Side-chain swaps in a minibinder against the phosphatase PhoE

The starting design was a helical minibinder of 91 residues, seated mainly against surface loops of the broad specificity phosphatase PhoE from Alphaproteobacteria. All structures and binding effects described here were predicted computationally, and none is an experimental result.

Target sequence: MTDIVRYLTHPQVTIDPAIPVPSWGLSEIGRDRTEAVTATRQLSRTTRIIASGERKAIETAEIIAAKLKVDVEVREAMHENDRSATGFLMQDEFQAVANQFFAQPQISVRGWERAVDAQLRIVREVEQVLARNDRGDVLFVGHGGVGTLLYCHYLGVAIDRTCDQPADGGYFFAFTREGRRVQHSWRRLEDL

Starting binder sequence: MSILEKAKELLSEESYEVFKKAYNVVASIIENLSEEERNETSDKLWKEFEKRYKEFEKIIKKLGLSEEELKKARPDFIKSFFEELLKPYGD

Computed backbone of the complex, before any changes:
């Protein structure tokens, strides 16, 4: 009876060392996974699609939007948590800092945006969209890090990295628009 | 010796060009850091690359690959190394 809100993380991107990072879009695998989404299943009642301003999220949203014949709305503040303070980190160091980011959400770990600030930011963006006096299901397309924070918020639990999506992205969770009740944990975008 | 000079000494011309293009992405990510921090990053990266590349070379020498297979395997290894390294930046 109630409308459903879904938050989808973009799937695999092209990680191409020959191309600058801002130019990375969906990989062929990420695009193929997204192209398999249909208008006739879970998204059949979707009337709005909102994406972060990052290229990978916009591309994901645009593929889906074309199938649903719905415009993509962009919200710049849906971006991933700001990690720019550390520049480039080797993989093990990156994971250690990311663990601290979630474990110590009130601290700016190595100059990163605090997890509590990132959570407030993504929750605010989502809630501003949902405050409109309209009907229909809503699809958000964004990123894994802030996605975990959003999921923790609606689930009503403390920020915890054990709430992360599985690897490779392209996962969604859903909650009721009325009452904000989480319906399930991360599911593959192929279940849409 | 700079990381690109080290890479040029170690790698074939084709592999070096792949390494150089990939490293330039890393260099752009760190361009706003201090010279000390940039050098520290390149030193850590080189140590890890050299370690993994030496293990890779041991493996392919045991496999007895054809010349054509080697021409593909070496640049592909380098590409895969940087793809793994850069994965967090595709979030």
């Amino acid at each position: 009876m109630t409308d459903i809100v879904r938050y989808l993380t973009h799937p695999q991107v092209t990680i191409d060392p020959a191309i600058p990072v801002p130019s990375w879009g969906l990989s062929e695998i990420g695009r193929d996974r997204t192209e398999a989404v249909t208008a006739t299943r879970q998204l059949s009642r979707t009337t709005r699609i909102i994406a972060s301003g990052e290229r990978k999220a916009i591309e994901t949203a645009e593929i889906i939007a074309a199938k649903l014949k719905v415009d993509v709305e962009v919200r710049e503040a849906m971006h991933e948590n700001d990690r720019s303070a550390t520049g480039f980190l080797m993989q093990d160091e990156f994971q250690a800092v990311a663990n601290q980011f979630f474990a110590q959400p009130q601290i700016s770990v190595r100059g990163w945006e605090r997890a509590v600030d990132a959570q407030l930011r993504i929750v605010r963006e989502v809630e501003q969209v949902l405050a409109r006096n309209d009907r229909g299901d809503v699809l958000f397309v964004g990123h894994g890090g802030v996605g975990t924070l959003l999921y923790c918020h609606y689930l009503g639990v403390a920020i915890d990295r054990t709430c992360d999506q599985p690897a490779d992205g392209g996962y969604f969770f859903a909650f009721t628009r009325e009452g904000r009740r989480v319906q399930h944990s991360w599911r593959r975008l192929e279940d849409l | 010796m700079s990381i690109l000079e080290k890479a040029k000494e170690l790698l074939s011309e084709e592999s070096y060009e792949v390494f150089k293009k990939a490293y330039n992405v890393v260099a752009s990510i760190i361009e706003n850091l201090s010279e000390e921090e940039r050098n520290e990053t390149s030193d850590k990266l080189w140590k890890e690359f050299e370690k993994r590349y030496k293990e890779f070379e041991k493996i392919i020498k045991k496999l007895g690959l054809s010349e054509e297979e080697l021409k593909k395997a070496r640049p592909d290894f380098i590409k895969s190394f940087f793809e793994e390294l850069l994965k967090p930046y595709g979030d």

The binder's second and fourth helices lay against target Pro17 and Phe88, while its third reached target Phe88, Met90 and Glu93. In the binder's C-terminal tail, Tyr89 hydrogen-bonded to the backbone of target Gly87 and Leu89. This design was the first incumbent, the running best from which each candidate was made and against which it was judged.

The first candidate combined p.Pro88Ile and p.Gly90Asp and was a poorer predicted binder. Binder Pro88 had rested on target Phe94 and made a backbone hydrogen bond to target Arg83, while binder Gly90 had grazed target His10, Val13, Trp24 and Lys56. The variant could not be placed reliably, and neither swap could be singled out.

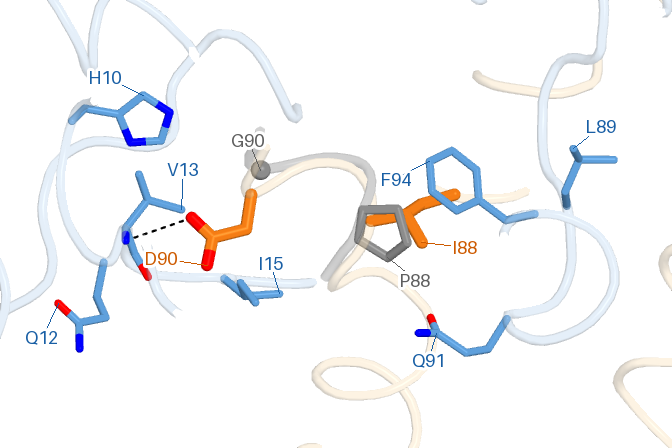
The p.Pro88Ile and p.Gly90Asp swaps near target Val13, Ile15 and Phe94, with old side chains gray, new ones orange and target residues blue. Here and below, any dashes link polar atoms that lie close in one sampled model; the text follows the consensus of the predictions, so the two can differ.

With p.Leu33Ser, computed binding stayed about level, and the incumbent was kept. This loop leucine had brushed target Thr86 and Gly87, and serine brushed only the latter. A few contacts shifted elsewhere, including loss of the salt bridge from binder Lys87 to target Asp168, with little net effect.

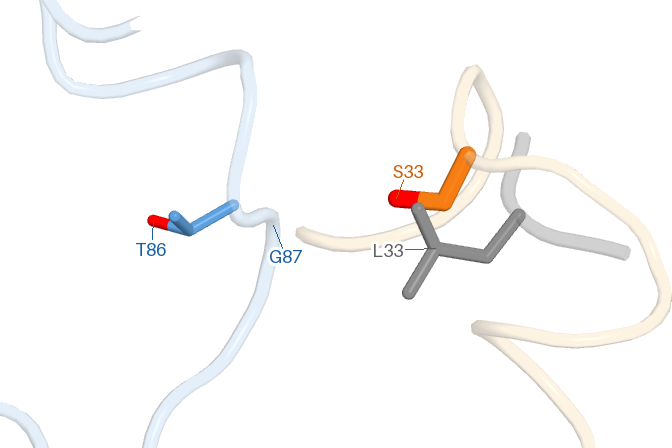
The p.Leu33Ser swap beside target Thr86 and Gly87.

The swap p.Gly90Lys was far inferior by the score. No dependable binding geometry emerged, but a long, charged side chain plausibly fitted badly where glycine had sat near target Val13, Trp24 and the similarly charged Lys56.

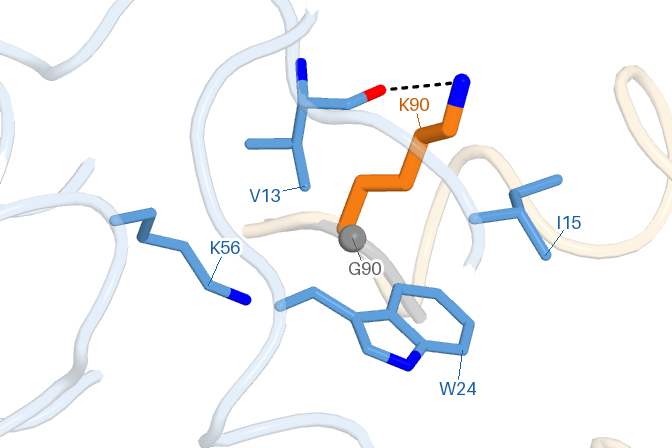
The p.Gly90Lys swap among target Val13, Ile15, Trp24 and Lys56.

Computed binding went down sharply with p.Leu86Lys. This fourth-helix leucine had pressed against the rings of target Pro17 and Trp24. The lysine's contacts were uncertain, though burying a charge on such a nonpolar surface would probably be costly.

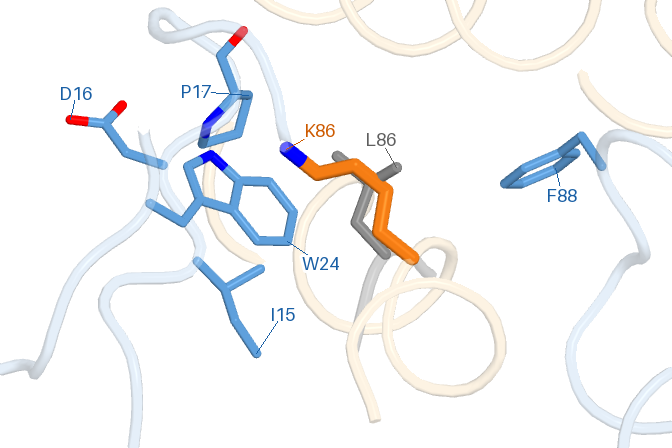
The p.Leu86Lys variant laid onto the incumbent's pose, near target Pro17, Trp24 and Phe88.

Pairing p.Ser80Thr with p.Asp91Tyr gave a much poorer predicted binder. Binder Ser80, in the fourth helix, had no lasting target contact, whereas the terminal Asp91 had formed a salt bridge with target Arg83 and a backbone hydrogen bond to target Lys56. Losing the acidic side chain may have mattered, but the swaps were not separated and the complex was poorly defined.

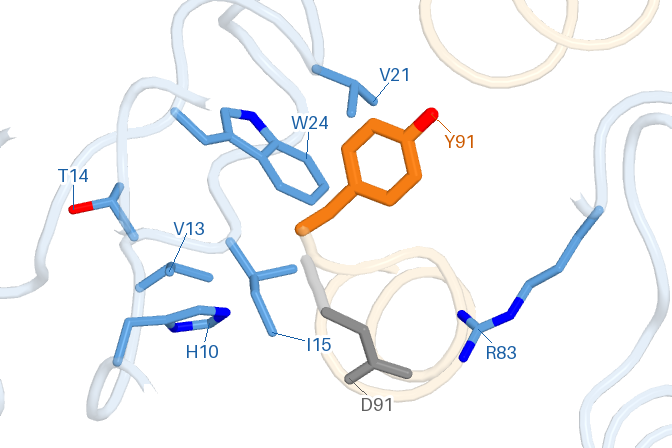
The p.Asp91Tyr swap laid onto the incumbent's pose, with target His10, Trp24 and Arg83.

The candidate carrying p.Leu86Ile was inferior by the score. Leucine's contacts with target Pro17 and Trp24 gave way to an uncertain placement. Isoleucine is also hydrophobic but branches closer to the backbone, suggesting that shape mattered here as well as polarity.

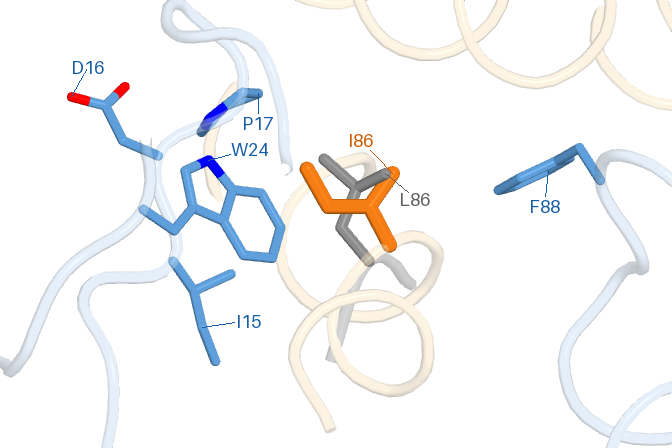
The p.Leu86Ile swap with target Pro17, Trp24 and Phe88.

In the second helix, p.Ala22Gly left computed binding essentially unchanged and was not adopted. Alanine had touched target Pro17, and glycine made no persistent contact, so that methyl group appeared dispensable.

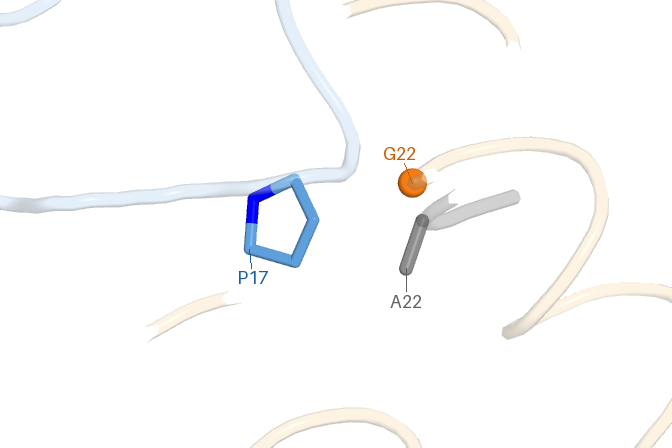
The p.Ala22Gly swap opposite target Pro17.

Computed binding went down with p.Gly90Trp. The variant's position on the target was unresolved. An indole ring might suit target Val13 and Trp24 chemically, but it was probably too large for the space around the tail glycine.

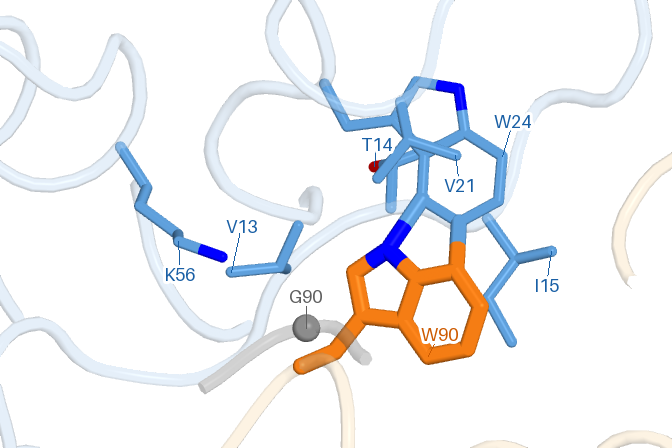
The p.Gly90Trp swap near target Val13, Ile15, Trp24 and Lys56.

Together, p.Leu85Asp and p.Leu86Val were far inferior by the score. In the fourth helix, binder Leu85 had covered target Phe88 and Met90, and its neighbour had covered target Pro17 and Trp24. No trustworthy arrangement replaced these contacts. Either a charge against nonpolar residues or the shorter, beta-branched valine could have contributed.

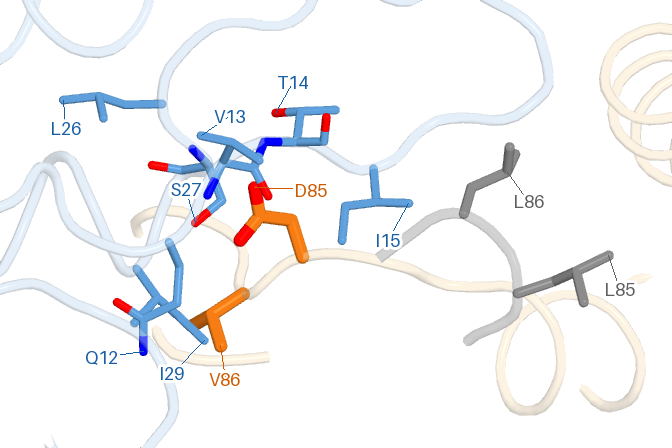
The p.Leu85Asp and p.Leu86Val swaps laid onto the incumbent's pose, with target Val13, Ile15 and Leu26.

The swap p.Leu85Gly produced a much poorer predicted binder. It removed the side chain that had met target Phe88 and Met90, and the variant had no well-defined seat. Glycine's flexibility may also have loosened the helix leading into the tail.

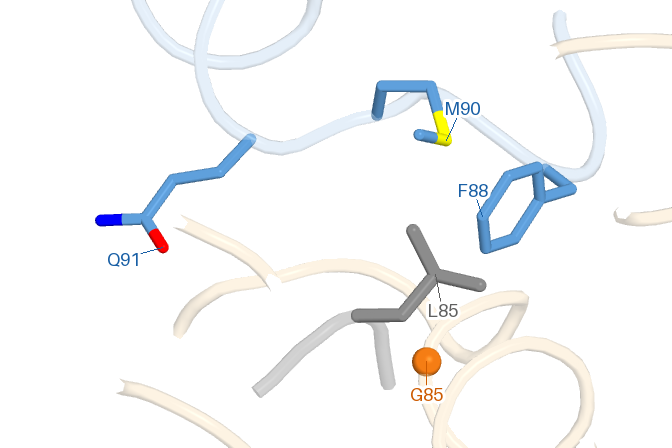
The p.Leu85Gly swap facing target Phe88, Met90 and Gln91.

With p.Leu85Ala, computed binding went up greatly, and this candidate became the incumbent. Where leucine had lain on target Phe88 and Met90, alanine only skimmed target Phe88 and Leu89. Binder Ile30 now reached target Gly87, and binder Leu45 reached target Met90, although the tail's hydrogen bond to target Arg83 was lost. Alanine perhaps let the helices settle closer while preserving helical structure better than glycine or aspartate.

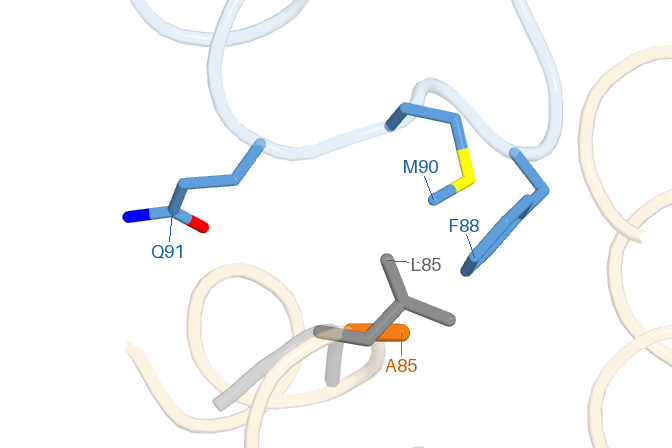
The p.Leu85Ala swap facing target Phe88, Met90 and Gln91.

On that background, p.Val26Leu with p.Leu86Ile was markedly inferior by the score. Binder Leu26 kept valine's contact with target Phe88, but its second-helix neighbours Ile29 and Ile30 lost theirs. Binder Ile86 held target Pro17 and Trp24 but missed Phe88, which leucine reached in the incumbent. Disturbed packing around that ring was a likely cause, even though binder Leu45 now touched it.

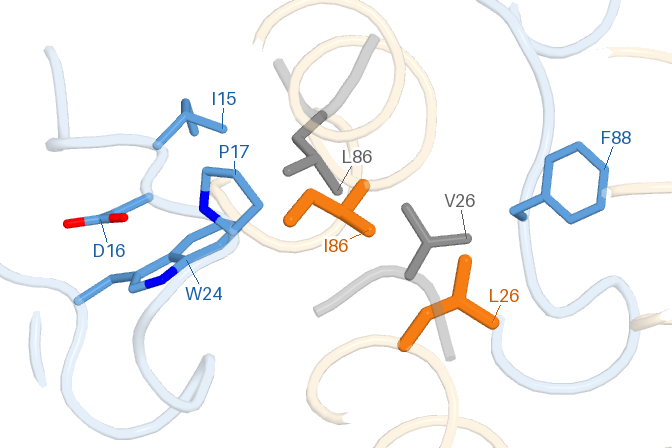
The p.Val26Leu and p.Leu86Ile swaps with target Pro17, Trp24 and Phe88.

The candidate combining p.Ile30Met and p.Gly90Ala was a better predicted binder, and both swaps were carried forward. Binder Met30 touched target Gly87 and Phe88 more lightly than isoleucine had. Binder Ala90 kept the backbone hydrogen bond to target Lys56 and nestled against target Val13, Ile15 and Trp24, while binder Val25 and Leu33 also gained contacts. A methyl group seemed to fit where larger side chains had not, though its contribution was not isolated.

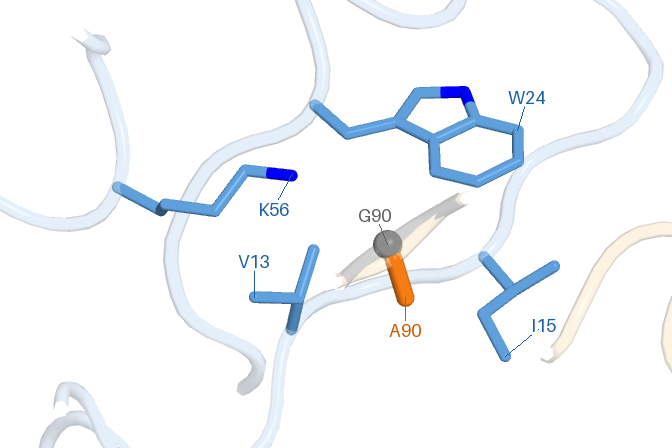
The p.Gly90Ala swap among target Val13, Ile15, Trp24 and Lys56.

When p.Glu83Ile and p.Tyr89Lys were introduced, computed binding went down steeply. Binder Glu83, in the fourth helix, had lain along target Ile15 and Pro17. Binder Tyr89 had contacted target Val21, Phe88 and Phe94 besides hydrogen-bonding to the target backbone. Lysine could hardly reproduce that double role, but with paired swaps and an unreliable structure the cause remained open.

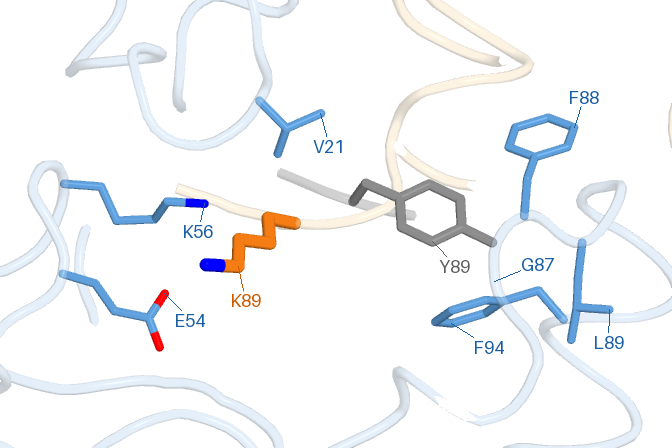
The p.Tyr89Lys swap laid onto the incumbent's pose, with target Val21, Gly87, Phe88, Leu89 and Phe94.

The pair p.Val26Lys and p.Lys79His made a far poorer predicted binder. Binder Lys26 still met target Phe88 and added a hydrogen bond to the backbone of target Gly87, while binder His79 leaned on target Pro17, which lysine had only grazed. These gains did not explain the result. Losses nearby may have, since binder Leu33 left target Thr86 and Gly87, and binder Ile29 left target Phe88.

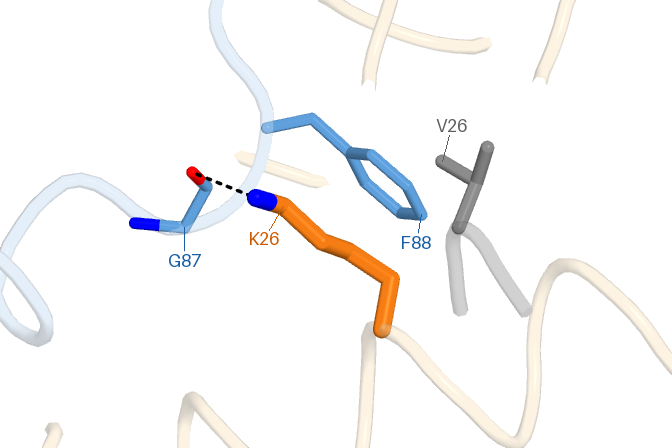
The p.Val26Lys swap beside target Gly87 and Phe88.

The combination of p.Ile29Leu and p.Lys79Tyr was superior by the score and replaced the incumbent. Binder Leu29 kept target Val21 and Phe88 but released Gly87, and binder Met30 settled onto target Phe88. In the fourth helix, Tyr79 turned lysine's glancing contact with target Pro17 into firm packing and hydrogen-bonded to target Asp16. Aromatic rings often pair well with proline, but either swap could have supplied the gain.

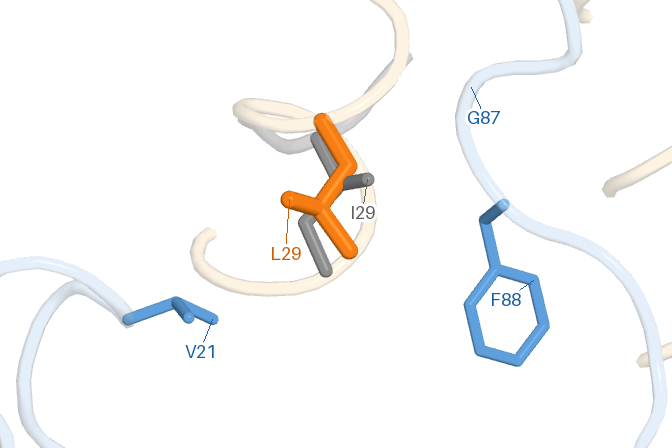
The p.Ile29Leu swap with target Val21, Gly87 and Phe88.

That candidate was the best overall and a far better predicted binder than the start, carrying p.Ile29Leu, p.Ile30Met, p.Lys79Tyr, p.Leu85Ala and p.Gly90Ala.

Final binder sequence: MSILEKAKELLSEESYEVFKKAYNVVASLMENLSEEERNETSDKLWKEFEKRYKEFEKIIKKLGLSEEELKKARPDFIYSFFEEALKPYAD

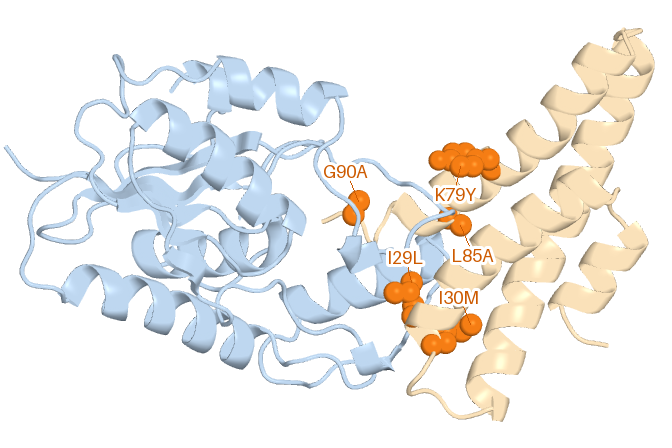
The whole final complex, with the target pale blue, the binder pale orange and side chains that differ from the start as orange spheres.

The predictions favored a binder that surrounded target Phe88 with nonpolar side chains, here Val26, Leu29, Met30 and Leu86, the last also spanning target Pro17 and Trp24. They favored alanine at binder position 85 and, on evidence from paired swaps, alanine at 90 and tyrosine at 79. The preferred tail retained Pro88, Tyr89 and Asp91, with the tyrosine supplying both aromatic packing and hydrogen bonds to the target backbone. Binder positions 22 and 33 tolerated smaller residues in the starting design. The predictions disfavored glycine at 85, charge or beta-branching at 86, and bulky or charged residues at 90, as well as, less certainly, aspartate at 85, longer side chains at 26 and lysine at 89.